# Side-chain requirements of an antibody Fv against a phytanoyl-CoA dioxygenase family protein

The target was a phytanoyl-CoA dioxygenase family protein from Actinomycetes: MSEPEFTDSAGTPALRAAYDALVGPGRWRPRIGMGSFPIRFPHTGAPGDDGWHVEASFAGPDDGPRLSVRSRGRALLLLVLYTDVGPDDAPTLLRPGSHHEVARLLAPHGDDGADWAELCRRAVPATAHLPEVAATGRAGDVYLVHPFVVHRAQPMGAGARGPRIIAQPPLEPAREHAFDLDDPRSPAERVVCEALGR

The starting binder was an antibody Fv: VH: QLQLQESGPGLVKPSETLTLTCTVSGGSISEGDDAWVWIRQPPGKGLEWIGHIFYFGFSSYNPSLKSRVTVSVDTSKNQFSLKLNSVAATDTALYYCARQGRLDGHYAFDIWGQGTLVTVSS VL: QSALTQPASVSGSPGQSITISCTGTSSILGEHTVVSWYQQHPGKAPELMIYKNSKRASGVSDRFSGSKSGNTASLTISGLQAEDEADYYCSSLAGFFTWVFGGGTKLTVL

Folding the sequences together gives this model.
């Protein structure tokens, strides 16, 4: 669902400048909507996505979820906070640095990509030693996350006082594949090349 | 030969939490890319998918139950579990655990437990 | 309301062929979506019969066949026998991670 105030929160001049800096001018395109909004309330059960995972970015030939080393279909993962999110408000947990291991795991699969479940089965244990960061903040804050970062949702904590409203849309690449690993010009591309020793 | 066995109470009072455990034998939960599933069947009615979990912890649930349900895995015990909060009479059903197995690149529920009847008595 | 529609019942005589349909919207049973079929005898757990639209599970008689055309999957049982009397369910993914079952079809062998 899109409404002007939600759509405007991901398209500000400051955010567009950040997208240009991280992905490259002309290498992404605006979204006409924010997708679904996972809303969490105090005292609800598990909402799904509670386990660590990498975000799938395209459907394979069997309509199953996949990812690829050139990141078909996703330039960044965005985390947009529409409410204040404290430690008890089910912040998304991230494993910074995990995108390096995911890149290495994806590389042998080329542009056809890896099956999502197979990739997560390897990536989640391989990154378990990394520190965790909670995506807390104020309403209007946006986290700009590399598409290969391992992350998870979590249930609301006992001290939560109101609903948590966020959106987790992709930043869409301008082309089918977000990354050009033979001519990396953006930080998002360069970190993948560095992980692969290129 | 992989086998699944449900265990847990047969009777639960309204508003309490139903907890069921599925024990996997003859194979390991932590191998492969299978998912582990709970499905229920109210008396005289059809099958209803509750949710599933992959051994690395990612889970998904039936939207109609999502606010009340949790599925979890304990790889050290080779078990996965269902918690259903705030039960009501409409939660009375046969509860099955199953494997969402990978067959020729596609998932299907290829191995089922025998089922356990749970009655919610008011 | 189930997102997959099956007839509530079908019947046939021994030796006949019968077909059970499973119909969804294009978002549920589109071109690339696959269907699995389950048989459930009274008092027993369901058993996988067909996966990937048309592949028989291990040990399943070649009297059982599956197909999918458009938004409709079909389970066909040829040479109907008394032991085929059971409930039959189709199932498919709705999206990447959410499963749905059809409402079930009771097969009676007369």
């Amino acid at each position: 669902m899109s409404e002007p105030e939600f759509t405007d929160s991901a398209g500000t001049p400051a955010l567009r400048a950040a997208y240009d800096a991280l992905v490259g001018p002309g290498r992404w395109r605006p979204r006409i909507g924010m997708g679904s909004f996972p809303i969490r309330f105090p005292h609800t059960g598990a909402p799904g996505d509670d386990g660590w995972h990498v975000e799938a970015s395209f459907a394979g030939p069997d309509d199953g979820p996949r990812l690829s080393v050139r990141s078909r279909g996703r330039a960044l993962l965005l985390l947009v906070l529409y409410t204040d999110v404290g430690p008890d408000d089910a912040p998304t947990l991230l494993r910074p640095g995990s995108h390096h291991e995911v890149a290495r795991l994806l590389a042998p699969h080329g542009d056809d990509g890896a099956d999502w479940a197979e990739l997560c089965r390897r990536a989640v244990p391989a990154t378990a030693h990394l520190p965790e960061v909670a995506a807390t903040g104020r309403a209007g804050d946006v986290y700009l996350v590399h598409p290969f970062v391992v992350h998870r949702a979590q249930p609301m904590g006992a001290g939560a006082r109101g609903p948590r409203i966020i959106a987790q849309p992709p930043l869409e690449p301008a082309r089918e594949h977000a990354f050009d690993l033979d001519d990396p010009r953006s930080p998002a591309e360069r970190v993948v090349c560095e992980a692969l020793g290129r | 030969q992989l086998q699944l066995q449900e265990s847990g109470p047969g009777l639960v009072k309204p508003s309490e939490t139903l907890t069921l455990t599925c024990t996997v034998s003859g194979g390991s939960i932590s191998e492969g890319d299978d998912a582990w599933v709970w499905i229920r069947q109210p008396p005289g009615k059809g099958l209803e998918w509750i949710g599933h979990i992959f051994y690395f912890g990612f889970s998904s649930y039936n939207p109609s139950l999502k606010s009340r349900v949790t599925v979890s895995v304990d790889t050290s015990k080779n078990q996965f579990s269902l918690k259903l909060n705030s039960v009501a009479a409409t939660d009375t059903a046969l509860y099955y655990c199953a494997r969402q197995g990978r067959l020729d690149g596609h998932y299907a529920f290829d191995i089922w437990g025998q089922g356990t009847l749970v009655t919610v008595s008011s | 309301q189930s997102a997959l529609t099956q007839p509530a019942s079908v019947s046939g005589s021994p030796g006949q062929s019968i077909t059970i349909s499973c119909t969804g919207t294009s978002s549920i049973l589109g071109e690339h979506t696959v269907v699995s079929w389950y048989q459930q005898h009274p008092g027993k757990a369901p058993e996988l019969m067909i996966y990937k639209n048309s592949k028989r599970a291990s040990g399943v008689s070649d009297r059982f066949s599956g197909s999918k055309s458009g938004n409709t999957a079909s389970l066909t049982i040829s040479g109907l026998q008394a032991e085929d009397e059971a409930d039959y369910y189709c199932s498919s993914l709705a999206g990447f991670f959410t499963w749905v079952f059809g409402g079930g079809t009771k097969l009676t062998v007369l």

The site comprised two stretches of the target: loops and strands between Ala46 and Pro65, and a largely helical segment between Asp115 and Pro125. Binder residues are marked VH or VL, and unmarked residues belong to the target. Numbering is sequential along each chain.

Nothing here was measured; every structure and outcome was computed. Each mutant was built from, and compared with, the parent sequence, meaning the best design up to that point.

## The heavy-chain loops and CDR-L3

Upon the replacements VH Y55L, S59H, R102E and Y107I, the complex was predicted to form less readily. Neither the starting Fv nor this mutant could be placed reliably on the target, so no contacts explained the decline. The replacements were discarded.

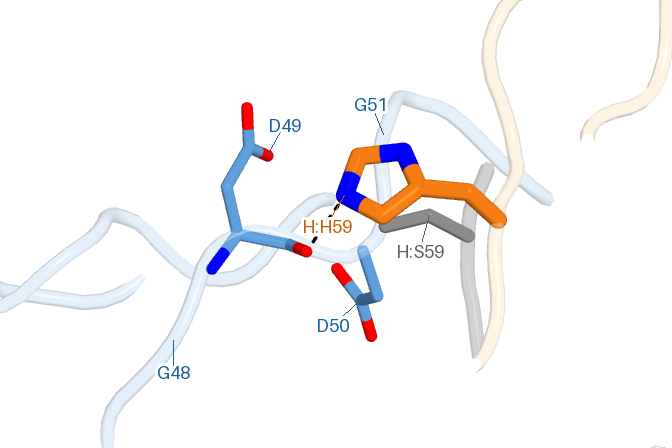
VH S59H is shown with target Gly48, Asp49, Asp50 and Gly51, with the old side chain gray, the new one orange and the target blue. Each close-up shows one of several predicted models, with close polar atoms joined by dashes; only those that persist from model to model count as bonds in the text.

When VL F96W was made, the Fv was predicted to bind far better. It now adopted a well-defined pose, in which VL Trp96 of CDR-L3 lay against target Ala56, Phe58, Ala59, Gly64 and Pro65 and hydrogen-bonded to the backbone of Asp63. An indole offers more surface than a phenyl ring and adds a hydrogen-bond donor, which plausibly suited a patch rich in small residues and accessible backbone. This mutant became the parent sequence.

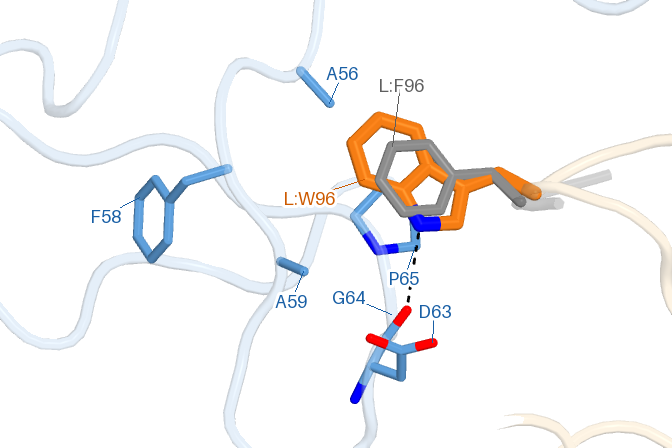
VL F96W is shown with target Ala56, Phe58, Ala59, Asp63, Gly64 and Pro65.

## CDR-H2 and CDR-H1

Once VH G57V was introduced, predicted recognition of the target deteriorated sharply. VH Gly57 had only grazed Asp50 and Gly51, yet the valine mutant had no reliable placement. A branched side chain may have crowded the target loop, or CDR-H2 may have needed a backbone conformation most accessible to glycine. The glycine was kept.

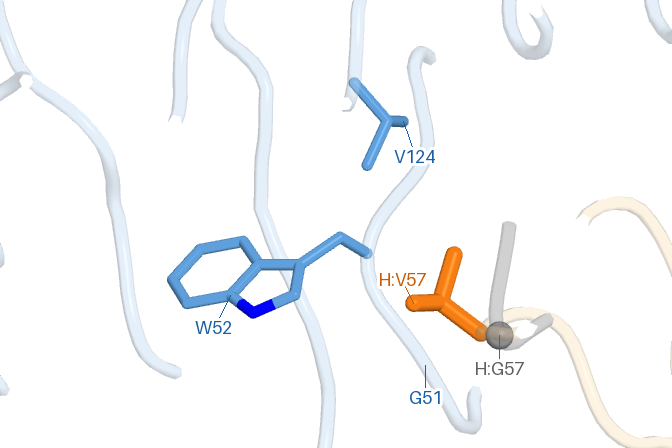
VH G57V, laid onto the parent pose, is shown with target Gly51, Trp52 and Val124.

The VH D33H replacement was predicted to leave the Fv less able to bind. VH Asp33 of CDR-H1 had sat near the like charges of Asp115 and Glu118, whereas the histidine rested against Glu118. Relieving that repulsion would ordinarily seem helpful, so the contacts did not account for the loss. The aspartate stayed.

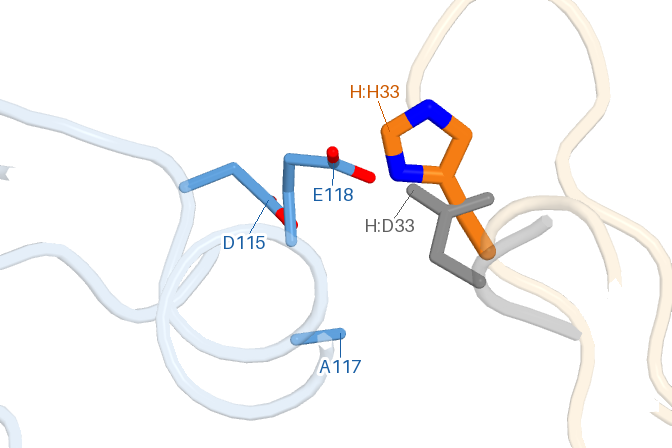
VH D33H is shown with target Asp115, Ala117 and Glu118.

With VH D33P, the modelled Fv gripped the target about as well as before. Proline, like histidine, removed the negative charge and leaned on Glu118. As neither brought a gain, repulsion at this position was probably not what limited the interface. The parent sequence was unchanged.

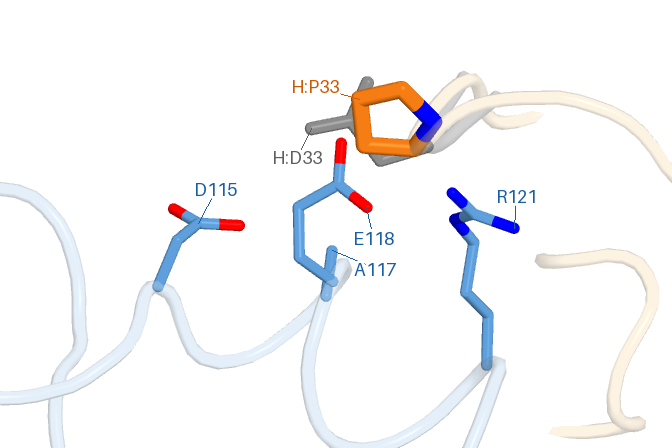
VH D33P is shown with target Asp115, Ala117, Glu118 and Arg121.

Together, VH F58S, Y61V and G105H and VL T98K were predicted to impair binding severely, and no dependable pose remained. VH Phe58 had packed against Gly48, His53 and Trp116, linking both stretches of the site. In contrast, VH Tyr61 had only brushed Asp50, VH Gly105 had brushed Asp62, and VL Thr98 had made no lasting contact. Loss of the bridging phenyl ring was thus a plausible cause, although it was not tested alone. None of these replacements was retained.

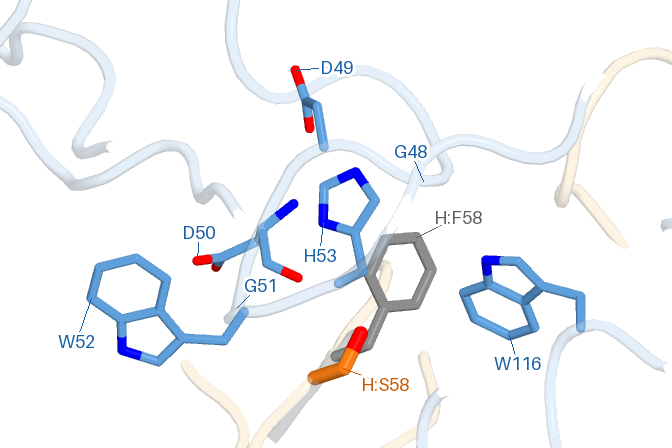
VH F58S, laid onto the parent pose, is shown with target Gly48 to His53 and Trp116.

## The light chain and the Ala56–Pro65 stretch

Upon VL L93R, the complex was predicted to form more readily. VL Leu93 had made no persistent contact, but the longer, positively charged arginine formed a salt bridge with Asp62, a natural pairing for this acidic stretch. New packing also appeared between VH Tyr61 and Gly48, VH Arg102 and Asp115, and VL Trp96 and Ser57, suggesting that the whole Fv had settled more closely. This mutant became the parent sequence.

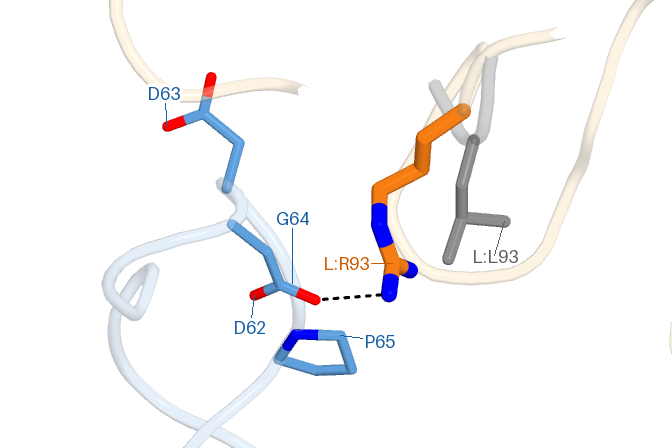
VL L93R, with the earlier binder laid onto the new pose, is shown with target Asp62, Asp63, Gly64 and Pro65.

When VH F109M was combined with VL H32R, R93L and W96M, the Fv was expected to bind far worse. VL Leu93 gave up the Asp62 salt bridge, and VL Met96 touched Ala56, Ala59 and Pro65 but lacked the indole's contacts with target Ser57, Phe58 and Gly64. VL Arg32 hydrogen-bonded to the Ala59 backbone, while VH position 109 made no steady contact in either form.

Heavy-chain contacts also shifted. VH Tyr55 and VH Ser59 lost hydrogen bonds to the backbones of Arg121 and Asp50, and VH Phe56 left Val124. New polar contacts, including a salt bridge from VH Asp33 to Arg121, evidently did not compensate. The earlier single replacements pointed to CDR-L3 as the likely source of the loss, and the mutant was set aside.

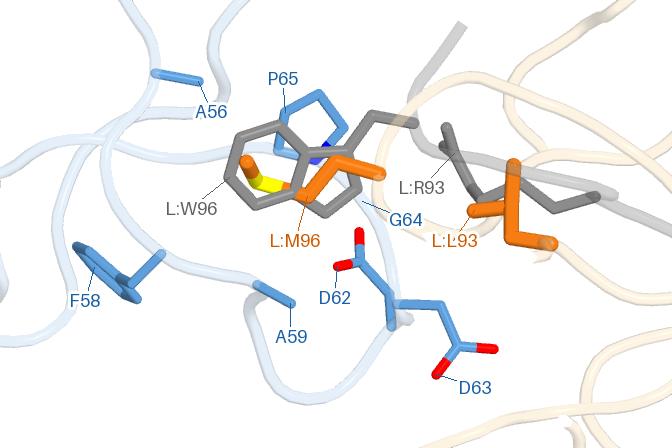
VL W96M and R93L are shown with target Ala56, Phe58, Ala59 and Asp62 to Pro65.

VL H32R alone was predicted to leave the Fv about as able to bind as before. VL His32 of CDR-L1 had skimmed Pro61, Asp62 and Asp63. The arginine hydrogen-bonded to the Gly60 backbone and lay against Asp63, forming a salt bridge with it. The cost of desolvating and ordering a flexible side chain may have offset these contacts. The parent sequence kept its histidine.

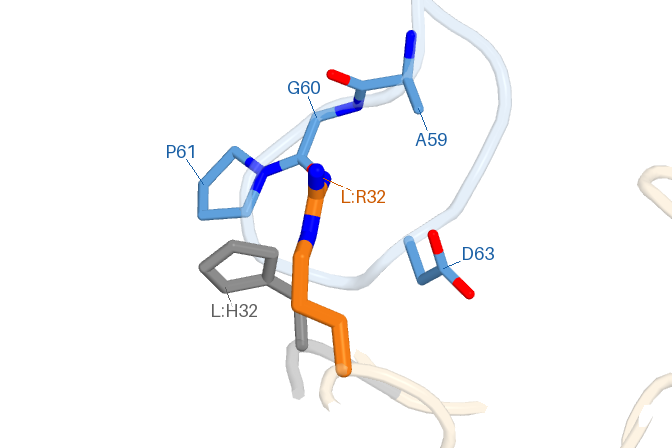
VL H32R is shown with target Ala59, Gly60, Pro61 and Asp63.

With VL W96Y, the modelled Fv gripped the target less well. Tyrosine hydrogen-bonded to the Ala59 backbone and packed against Ala59, Gly64 and Pro65, but it lost the tryptophan's contacts with target Ala56, Ser57 and Phe58. Since phenylalanine had also been inferior, the breadth of the indole appeared to matter more than aromatic character alone. Tryptophan was retained.

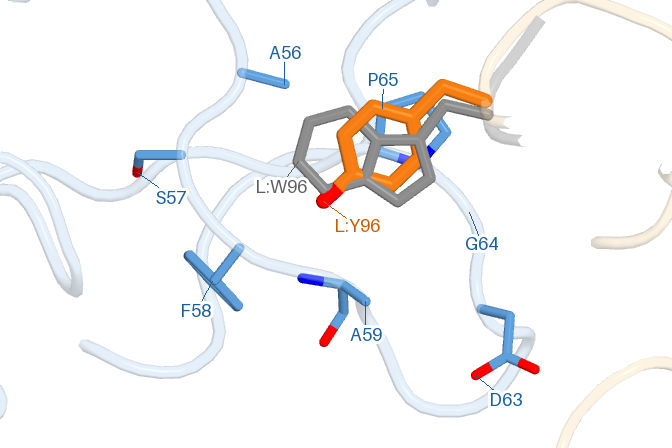
VL W96Y is shown with target Ala56 to Ala59 and Asp63 to Pro65.

## The Trp116 helix and the flanking loops

The combination of VH D33M, G57H and F58L with VL H32Y was predicted to impair binding greatly. Each new residue found a partner: VH Met33 touched Ala117 and Glu118, VH His57 made a backbone hydrogen bond with Gly51, and VL Tyr32 met Pro61 and Asp63. VH Leu58 held His53 and Trp116 and reached Ala117, but lost the phenyl ring's contacts with Asp49 and Asp50. VH Phe54 and VH Phe56 also left Trp116, and VH Tyr55 lost its bond to Arg121. Loosening of this aromatic cluster probably outweighed the new contacts, and the mutant was dropped.

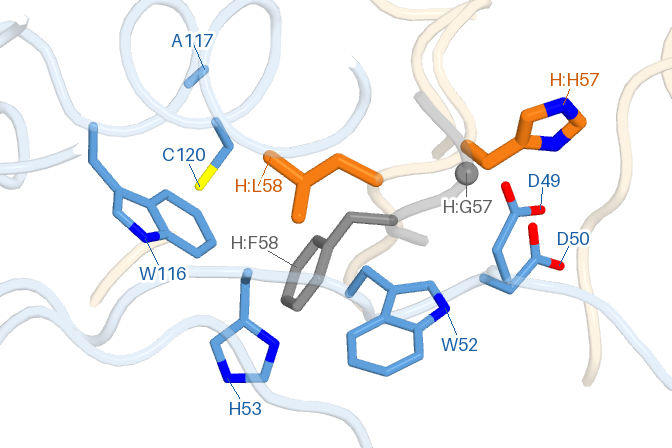
VH F58L and G57H are shown with target Asp49, Asp50, Trp52, His53, Trp116, Ala117 and Cys120.

VH R102M with VL T33Y, R93G and W96S was computed to weaken binding drastically, leaving no reliable pose. In the parent sequence, VH Arg102 and VL Arg93 had formed salt bridges with Asp115 and Asp62, respectively. VL Thr33 had engaged Asp63 through packing and a backbone hydrogen bond, and VL Trp96 had covered the adjoining patch. Removing both charges and the indole presumably undermined both halves of the interface. The parent sequence stood.

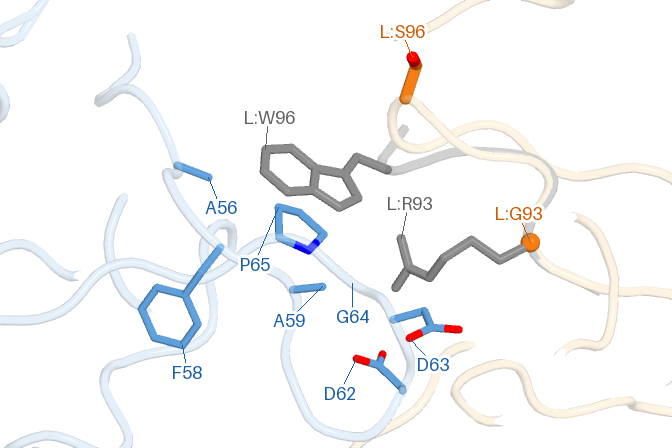
VL W96S and R93G, laid onto the parent pose, are shown with target Ala56, Phe58, Ala59 and Asp62 to Pro65.

Upon VH S59P, the complex was predicted to form about as readily. The backbone of VH Ser59 had hydrogen-bonded to that of Asp50, whereas proline, which has no amide hydrogen, simply rested against this residue. Packing of VH Tyr61 with Gly48 and of VL Trp96 with Gly64 also lapsed. These contacts were apparently either minor or balanced by the proline ring. Serine was kept.

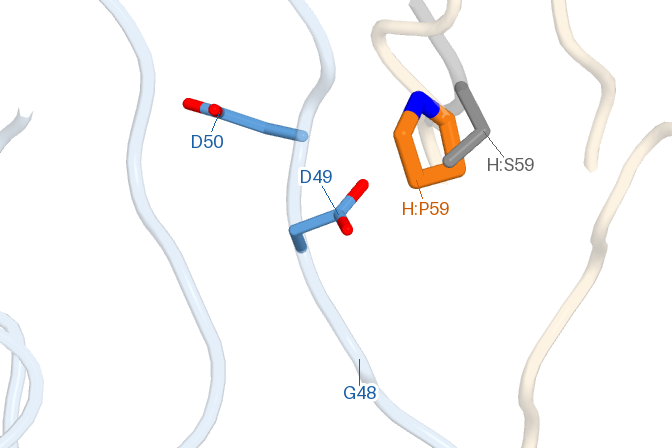
VH S59P is shown with target Gly48, Asp49 and Asp50.

When VH F58L, Y61L and Y107V and VL T33N were made, the Fv was predicted to bind far worse. VH Leu58 kept His53 and Trp116 but exchanged Asp49 and Asp50 for Gly51. VH Leu61 scarcely reached Gly48, and VH Val107 lost the tyrosine's faint contact with Asp115 and Ala117. VL Asn33 hydrogen-bonded to Asp63 without the threonine's packing.

Along the helix, VH Asp33 left Ala117, VH Tyr55 lost its bond to Arg121, and VH Phe56 left Trp116. The latter two losses had also accompanied VH F58L earlier, hinting that the phenyl ring supported its neighbours, although neither mutant isolated it. These replacements were not carried forward.

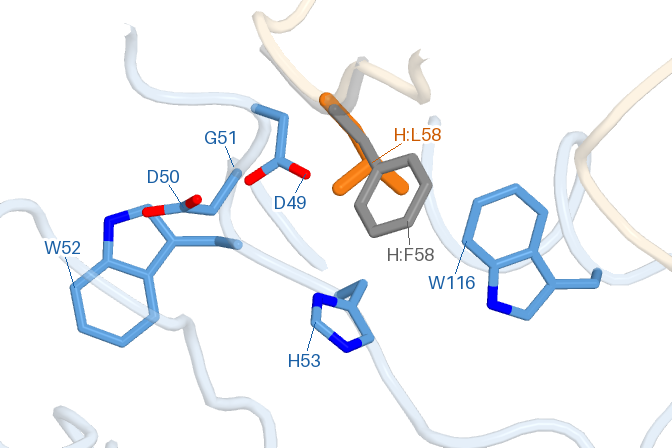
VH F58L is shown with target Asp49 to His53 and Trp116.

Once VH F54Y, Y55F and F56W and VL H32R were introduced, predicted recognition improved. VH Tyr54 preserved the contacts with Trp116 and Ala117. VH Phe55 gave up the hydrogen bond to the Arg121 backbone, but still lay along that residue and now reached Pro125. VH Trp56 added Ala117 to the existing contacts with Trp116, Cys120, Arg121 and Val124. VL Arg32 rested on Pro61, while VH Arg102 lost its packing against Asp115 but kept the salt bridge.

Because VL H32R alone had been neutral, fuller aromatic coverage of the helix was the likelier explanation, although no single replacement could be credited. All four were retained.

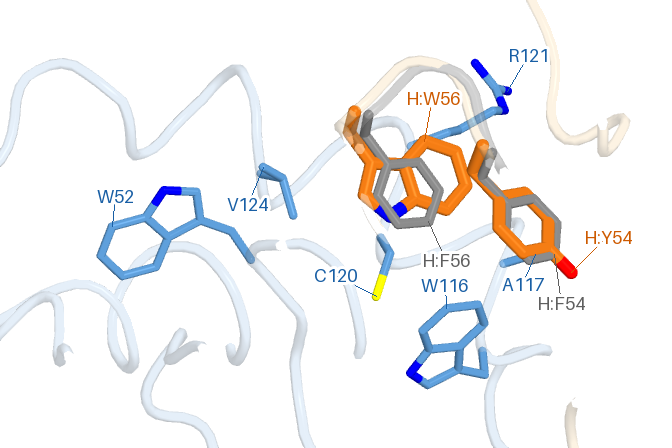
VH F56W and F54Y are shown with target Trp52, Trp116, Ala117, Cys120, Arg121 and Val124.

## The interface as a whole

The best design, predicted to bind far better than the starting Fv, carried VH F54Y, Y55F and F56W and VL H32R, L93R and F96W: VH: QLQLQESGPGLVKPSETLTLTCTVSGGSISEGDDAWVWIRQPPGKGLEWIGHIYFWGFSSYNPSLKSRVTVSVDTSKNQFSLKLNSVAATDTALYYCARQGRLDGHYAFDIWGQGTLVTVSS VL: QSALTQPASVSGSPGQSITISCTGTSSILGERTVVSWYQQHPGKAPELMIYKNSKRASGVSDRFSGSKSGNTASLTISGLQAEDEADYYCSSRAGWFTWVFGGGTKLTVL

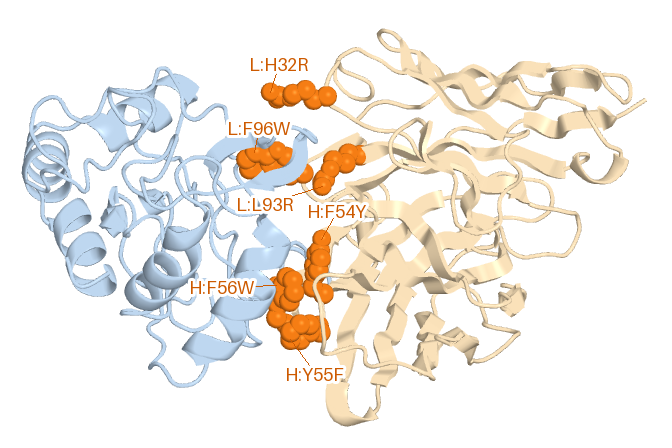
The final complex is shown with the target pale blue, the binder pale orange and the side chains that differ from the start as orange spheres.

The predictions favored an aromatic anchor on each half of the site. The best-supported was tryptophan at VL 96, spread across the Ala56–Pro65 stretch, with VL Phe97 beside it touching Pro65 and Trp116. The other comprised large rings at VH 54, 55 and 56 along the helix, with VH Phe58 spanning His53 and Trp116.

Around these anchors, the models favored positive charge near the target's aspartates. VH Arg102 paired with Asp115, and the framework residue VH Lys66 with Asp49. Arginine was preferred to leucine at VL 93, although in the final model it lay against Gly64 rather than pairing with Asp62. Charge matching alone was not sufficient, since neither adding arginine at VL 32 nor removing aspartate at VH 33 helped by itself.

The predictions disfavored smaller side chains at VL 96, valine in place of VH Gly57 and histidine at VH 33. On the weaker evidence of combined replacements, they also argued against giving up the aromatic ring at VH 58.